Q: Which surface of the target does this binder cover? The target is a reverse transcriptase-like protein from Nitrososphaerota, possibly a single domain of it, and the binder is a nanobody.

Target: MGLTVYIDGGAGDDPKYGFFVKENGRARCERAAGLTNMEAEYHALRLALEWLRGEGAQDEEIVVYSDSKTMVSQVNHEYGINSDELRGLAMDIWPIIGEFSSLSLRWIRRRDNPAGKMLGS

Starting nanobody: EVQLVESGGGLVQPGGSLTLSCAASGFTVSDYDMAWYRQAPGKKRELVAGIIFDGITYYMDSVKGRFTISRDNAKNSVYLQMNSLRAEDTAVYYCARREPGGGISSYRFDSWGQGTLVTVSS

The predicted pose of the binder on its target:
């Protein structure tokens, strides 16, 4: 049994970040006041990972989708991270990812990301 | 042939220190993401620390401030300096190389050493 998690984050008029789980409809949203768009994308990933950890999903097959190609590439060690703030977030995220036996982070088009609708963006 | 050989494990008292070494052959360590994992009896293998190709390091929460991962490109080796050791650090420690080009985060490591035992006991 696998889990498909969609994440999204943004710094628009009502900045938010969060996640949506396809298989059970679970969703969570946090306010992102004071965050850049990229920081919100990273926090969306962190929030989803912490929720998955709390659910004991470390042995599940998990796919996390994000429409931020830059964040996906940075977290997957394909692009460098030059921002001190984003690097700090990645350094907190990587050990959490390391707790999971089969987790992948993949890019999708914004229009295909249901987490955006959930956030009202 | 890719090989990873861990050494430096042993018995140490709580509060003590130990340095683990991982000698690599068949590839250049600075070209790859490298990590230390550990496995205690009856538990799942867990990430301890990692170092990515550009030198950024990361740590599991329980070892932050106590453990330091490093590499020596001239010796083609990776190290784990462990300070302020606790009983819960008792485990077999493994050096691992991340699978290249996967787009998958640190979960897919394609080469592992045989492990070195660290026992923290009074």
């Amino acid at each position: 049994m696998g889990l498909t998690v969609y994440i999204d984050g943004g710094a628009g008029d009502d900045p938010k970040y969060g996640f949506f789980v396809k298989e059970n409809g679970r969703a969570r949203c946090e306010r992102a006041a004071g965050l850049t768009n990229m920081e919100a994308e990273y926090h969306a990933l962190r929030l989803a990972l912490e929720w998955l950890r709390g659910e004991g999903a470390q042995d599940e097959e998990i796919v996390v989708y994000s429409d931020s190609k830059t964040m996906v590439s940075q977290v997957n060690h394909e692009y460098g991270i030059n921002s001190d703030e984003l690097r700090g977030l990645a350094m907190d995220i990587w050990p959490i990812i390391g707790e999971f036996s089969s987790l992948s982070l993949r890019w999708i088009r914004r229009r295909d990301n249901p987490a955006g609708k959930m956030l009202g963006s | 042939e890719v090989q990873l050989v861990e050494s430096g494990g042993g018995l140490v008292q709580p509060g003590g220190s130990l340095t683990l070494s991982c000698a690599a052959s068949g590839f250049t360590v600075s070209d790859y993401d490298m990590a230390w994992y550990r496995q205690a009896p009856g538990k799942k293998r867990e990430l301890v620390a990692g170092i990515i190709f550009d030198g950024i390091t990361y740590y599991m929460d329980s070892v932050k401030g106590r453990f330091t991962i490093s590499r020596d490109n001239a010796k083609n080796s990776v190290y784990l300096q462990m300070n302020s050791l606790r009983a819960e650090d008792t485990a077999v420690y493994y050096c691992a190389r991340r699978e290249p080009g996967g787009g998958i985060s640190s979960y897919r490591f394609d080469s592992w050493g045989q492990g070195t035992l660290v026992t923290v006991s009074s």

A: It covers a helical patch and the adjoining loops. The nanobody's CDR2 loop lies against target M91, W94 and P95, and all three CDRs meet target H77. Numbering is sequential along each chain. All structures and binding changes here are computed predictions, not laboratory measurements.

Q: Each step edits the parent sequence, the best design so far. F53, in CDR2, rests against target H77. Is predicted binding tighter or looser after F53→R?

A: Looser, so F53 stays. The variant has no reliable pose, but an aromatic ring probably suits the histidine better than a flexible, positive side chain does.

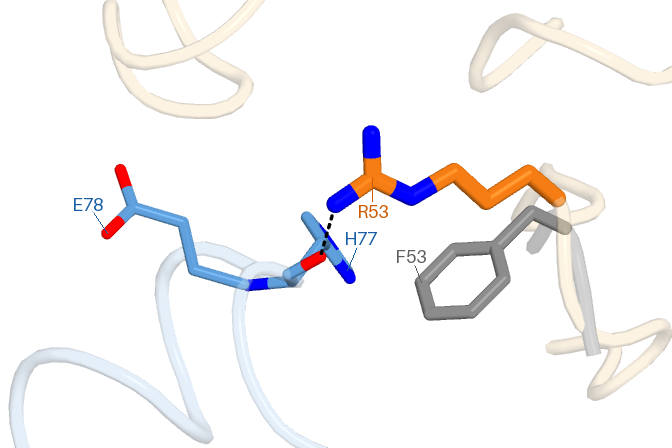
F53→R near target H77 and E78, with the old side chain gray, the new one orange and target residues blue. Each close-up shows one of several predicted models, with close polar atoms joined by dashes; the discussion ignores those that don't recur across predictions.

Q: S105, in CDR3, touches target I97. Is S105→E likely to make the binder stickier?

A: No, it is predicted to be less sticky, and its placement is uncertain. A longer, charged side chain may fit poorly beside that hydrophobic residue.

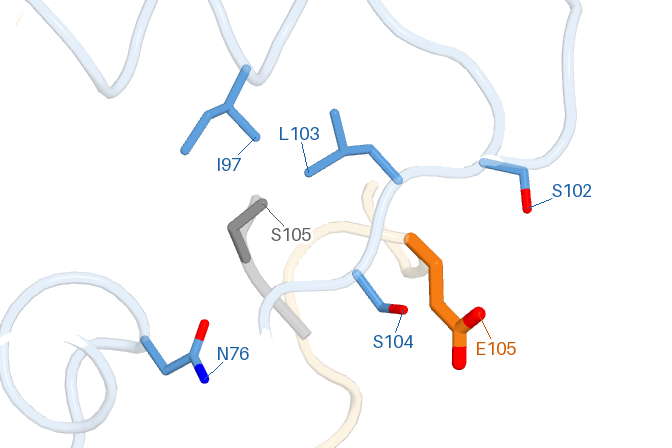
S105→E laid onto the parent's pose, near target I97, S102 and L103.

Q: Binder Y107 lies against target G98, E99 and F100, hydrogen-bonding to the backbone of G98 and F100. Is Y107→N better, worse or the same?

A: Better in the prediction, and it is carried forward. N107 only grazes target I97 and G98, so the contacts don't explain the gain. Perhaps the bulky ring keeps CDR3 from settling well.

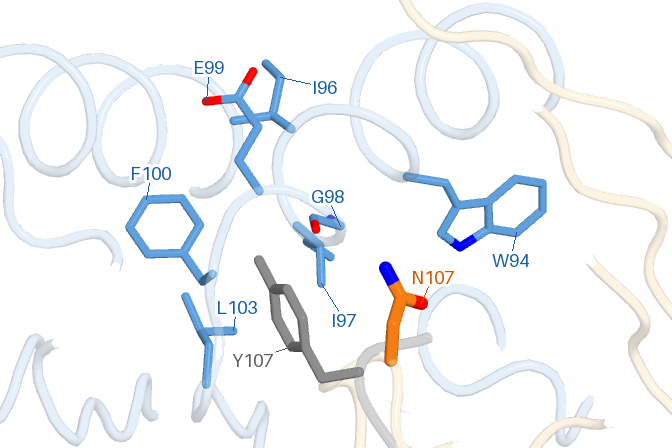
Y107→N near target I97, G98, E99 and F100.

Q: Binder S106 shares a backbone hydrogen bond with target L103. How does S106→R rank against the parent sequence?

A: The variant is predicted to bind far more strongly and becomes the parent. The R106 backbone bonds to that of target F100 instead, and the residue touches target S101. This suggests a better alignment of CDR3 along the target loop.

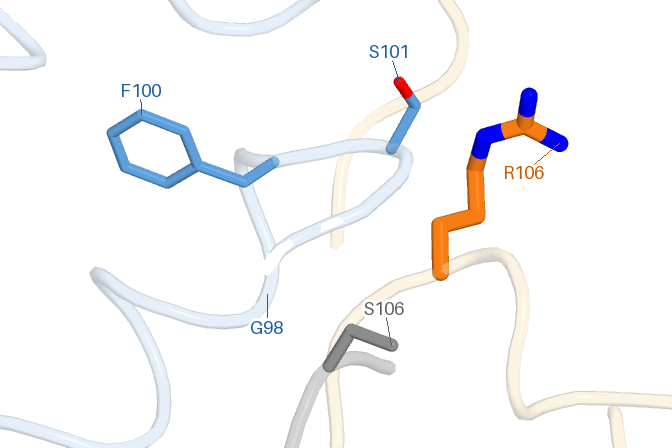
S106→R near target G98, F100 and S101, with the old binder laid onto the new pose.

Q: Binder R108 has no lasting contact with the target. Does R108→G favor binding or disfavor it?

A: It favors predicted binding and joins the parent sequence. G108 makes no steady contact either, but binder S105 and N107 gain hydrogen bonds to the backbone of target S101, and binder I104 trades target W94 for V75. Binder Y58 loses target M91, and N107 loses a bond to target S102. Glycine's flexibility may let its neighbors settle against the target backbone.

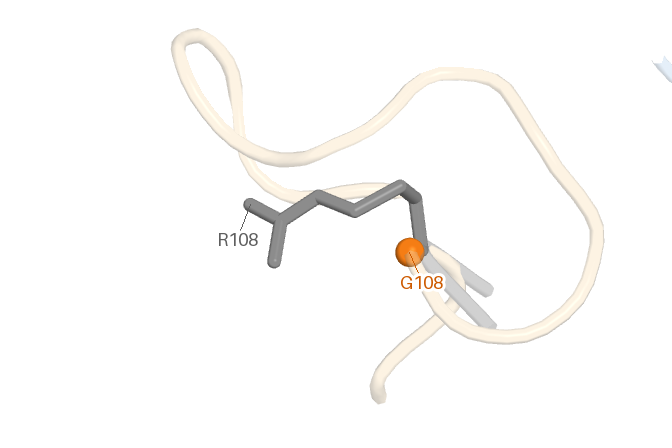
R108→G, with no target residue near enough to draw.

Q: The binder's own E99 also lacks a steady contact. Tighter or looser after E99→G?

A: Neither, really, as modelled, so the parent stands. G99 stays out of steady contact too, and changes elsewhere, including binder Y58 regaining target M91 and binder I104 leaving target H77, have little net effect.

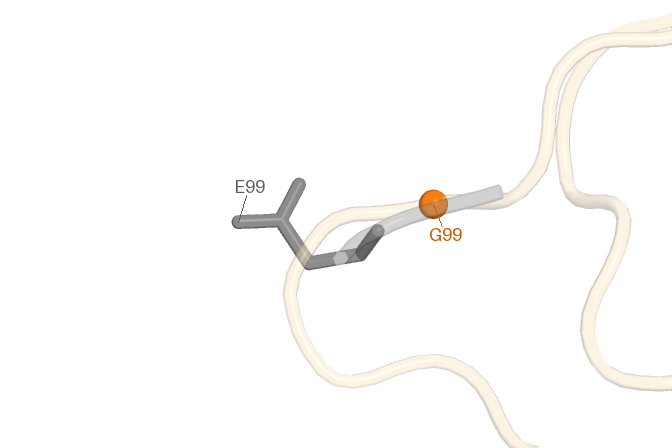
Binder E99→G, with no target residue near enough to draw.

Q: Y58, in CDR2, sits against target W94 and P95. Is Y58→I likely to be stickier?

A: No, it is expected to be far less sticky. I58 touches the same residues, so contact alone is no explanation. A flat aromatic ring probably matches the tryptophan and proline rings better than a branched side chain does.

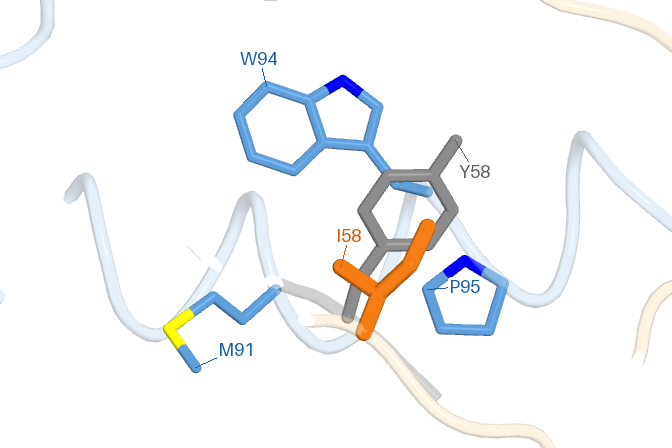
Y58→I beside target M91, W94 and P95.

Q: Binder R106 now has a salt bridge to target D59, besides its backbone bond to F100 and contact with S101. Is R106→P better, worse or the same?

A: Far worse, by prediction. P106 keeps only the S101 contact, and binder S105 loses its bond to target S101. Proline has no amide hydrogen and restricts the backbone, which likely disrupts the pairing between the chains.

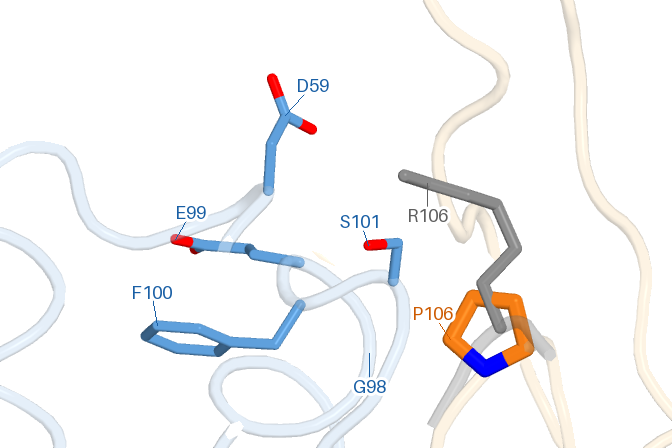
R106→P near target D59, F100 and S101.

Q: Binder S105 nestles against target F100 and L103 and hydrogen-bonds to the backbone of S101 and L103. Which binds more strongly, S105→N or the parent sequence?

A: The parent, by a wide computed margin. N105 keeps the bond to target S101 but rests on S101 and S102, giving up F100 and L103. Binder K44 also stops packing against target D59. Asparagine is polar like serine, but seems too large for this niche.

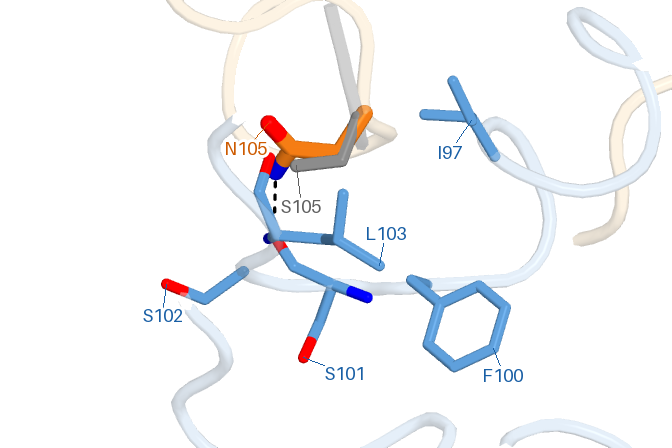
S105→N among target I97, F100, S101, S102 and L103.

Q: Binder R98, in CDR3, only brushes target N76 and H77 in this parent. Does R98→T favor binding or disfavor it?

A: It strongly disfavors predicted binding, and no dependable pose emerges. Such light contacts don't account for the loss. The arginine may help hold CDR3 in shape.

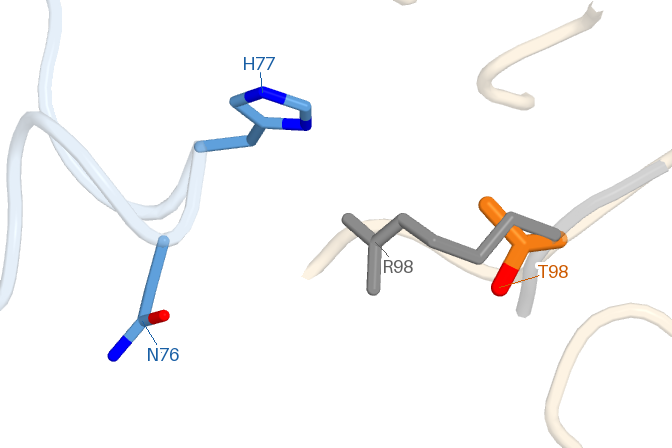
R98→T laid onto the parent's pose, near target N76 and H77.

Q: D33, in CDR1, touches target H77 and hydrogen-bonds to it. Tighter or looser after D33→I?

A: Looser, as modelled. I33 still touches the histidine, but its side chain cannot hydrogen-bond. Binder I52 and I104 lose target H77, and binder I56 loses target W94. The aspartate may position the histidine for the surrounding packing.

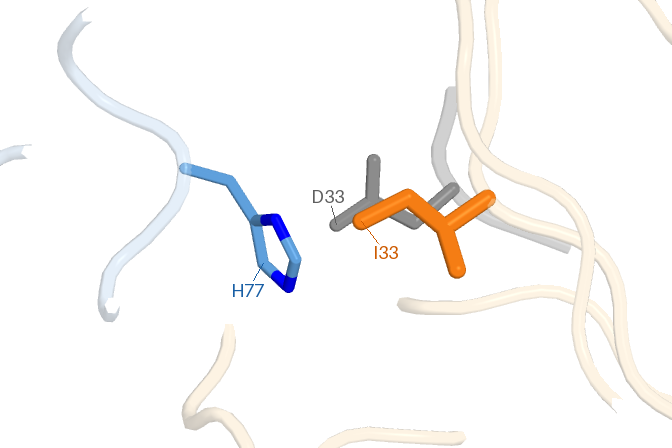
D33→I beside target H77.

Q: Back at binder Y58, against target W94 and P95, is Y58→L likely to be stickier?

A: No, the prediction is far less sticky. Leucine reaches both residues, as isoleucine does, yet neither replaces tyrosine. Hydrophobicity alone appears insufficient here, and the ring's breadth or its hydroxyl may matter.

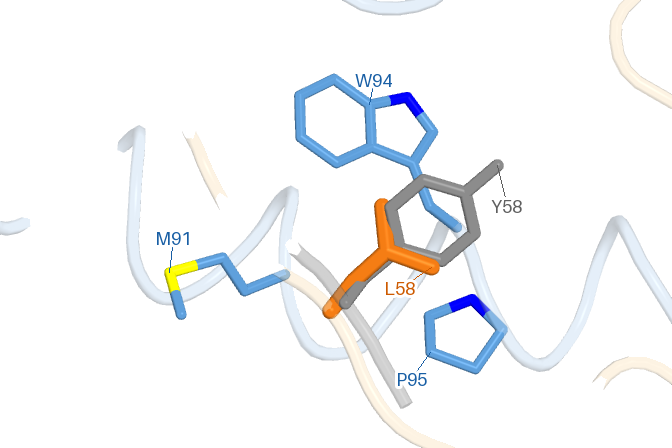
Y58→L beside target M91, W94 and P95.

Q: Binder N107 rests on target S101 and bonds to its backbone through both main chain and side chain. Is N107→G better, worse or the same?

A: Predicted binding is far worse. G107 holds no steady contact, and binder S105 also loses its bond to target S101. A second glycine beside binder G108 may leave the loop too mobile.

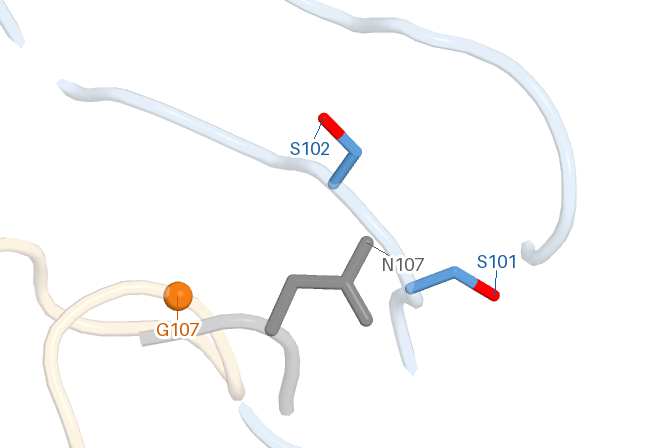
N107→G near target S101 and S102.

Q: With the same hold on target S101 in the parent sequence, how does N107→P rank against it?

A: The parent is predicted to bind far more strongly. The variant cannot be placed with confidence. Proline cannot donate a hydrogen bond, so it probably breaks the pairing with target S101.

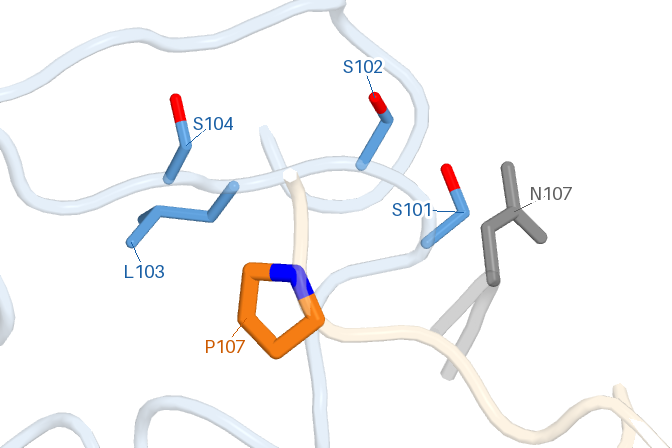
N107→P laid onto the parent's pose, near target S101, S102 and L103.

Q: Binder R106 engages target D59, F100 and S101. Does R106→T favor binding or disfavor it?

A: Neither, the prediction suggests, so R106 stays. T106 loses the salt bridge but keeps the backbone bond to target F100 and adds side-chain bonds to the backbone of target G98 and F100. The backbone pairing, shared by arginine and threonine, seems more important than the charge.

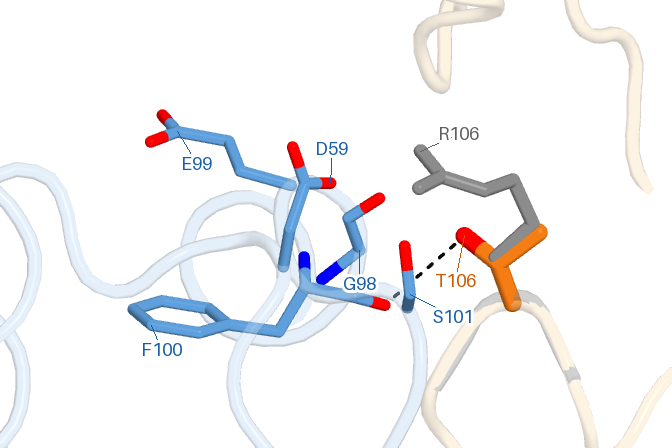
R106→T near target D59, G98, F100 and S101.

Q: Binder S105 is tucked against target F100 and L103, bonded to the backbone of S101 and L103. Tighter or looser after S105→D?

A: Far looser, as computed. The pose shifts, and D105 has no lasting target contact. Burying a carboxylate beside hydrophobic groups and backbone carbonyls is probably costly, and aspartate, like glutamate and asparagine, is larger than serine.

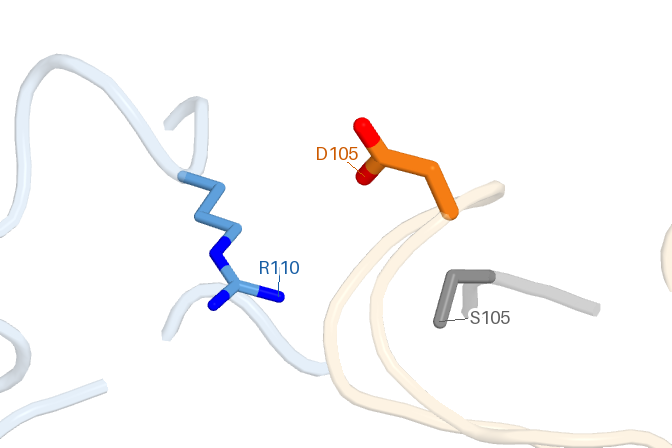
S105→D near target R110, with the old binder laid onto the new pose.

Q: Binder N107 pairs with the backbone of target S101. Is N107→Q likely to be stickier?

A: No, predicted binding is about unchanged, and N107 stays. Q107 keeps the backbone pairing, while its side chain touches and hydrogen-bonds to target S102. Either amide seems able to find a polar partner here.

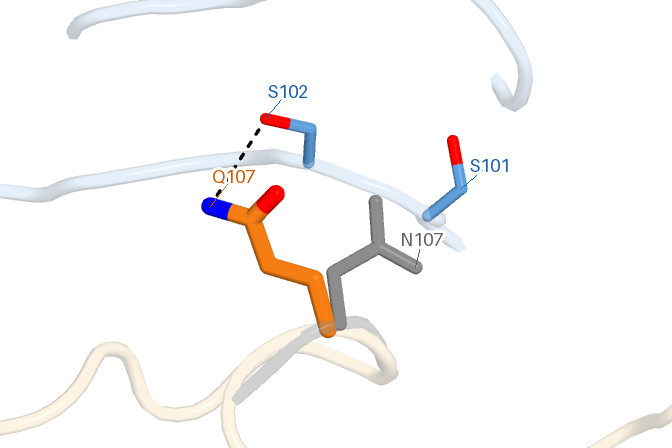
N107→Q beside target S101 and S102.

Q: Which design ranks best overall?

A: The one carrying Y107→N/S106→R/R108→G. It is predicted to bind far better than the start, with a confidently modelled interface.

Its sequence: EVQLVESGGGLVQPGGSLTLSCAASGFTVSDYDMAWYRQAPGKKRELVAGIIFDGITYYMDSVKGRFTISRDNAKNSVYLQMNSLRAEDTAVYYCARREPGGGISRNGFDSWGQGTLVTVSS

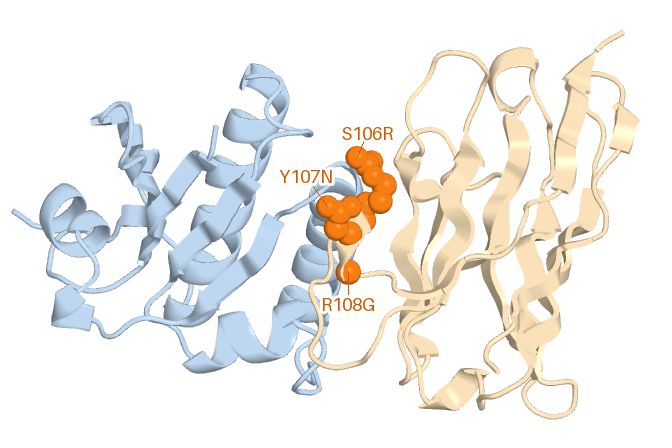
The whole complex, target pale blue and binder pale orange, with Y107→N/S106→R/R108→G as orange spheres.

Q: What does this target want from a binder?

A: The predictions favor a CDR3 that hydrogen-bonds along the target backbone from F100 to L103. On the binder, that means a small serine at 105, arginine or threonine at 106, asparagine or glutamine at 107, and glycine rather than arginine at 108. They also favor an aromatic Y58 against target W94 and P95, a hydrogen-bonding D33 and aromatic F53 at target H77, and keeping binder R98 despite its light contact.

Binder L47, I52, I56 and I104 add hydrophobic packing, and framework K44 and K64 form salt bridges to target D59 and D92, though no step tests these positions.

The binder edits to avoid, as modelled, are larger or acidic residues at 105, proline at 106 or 107, glycine or tyrosine at 107, branched aliphatic residues at 33 or 58, and arginine at 53.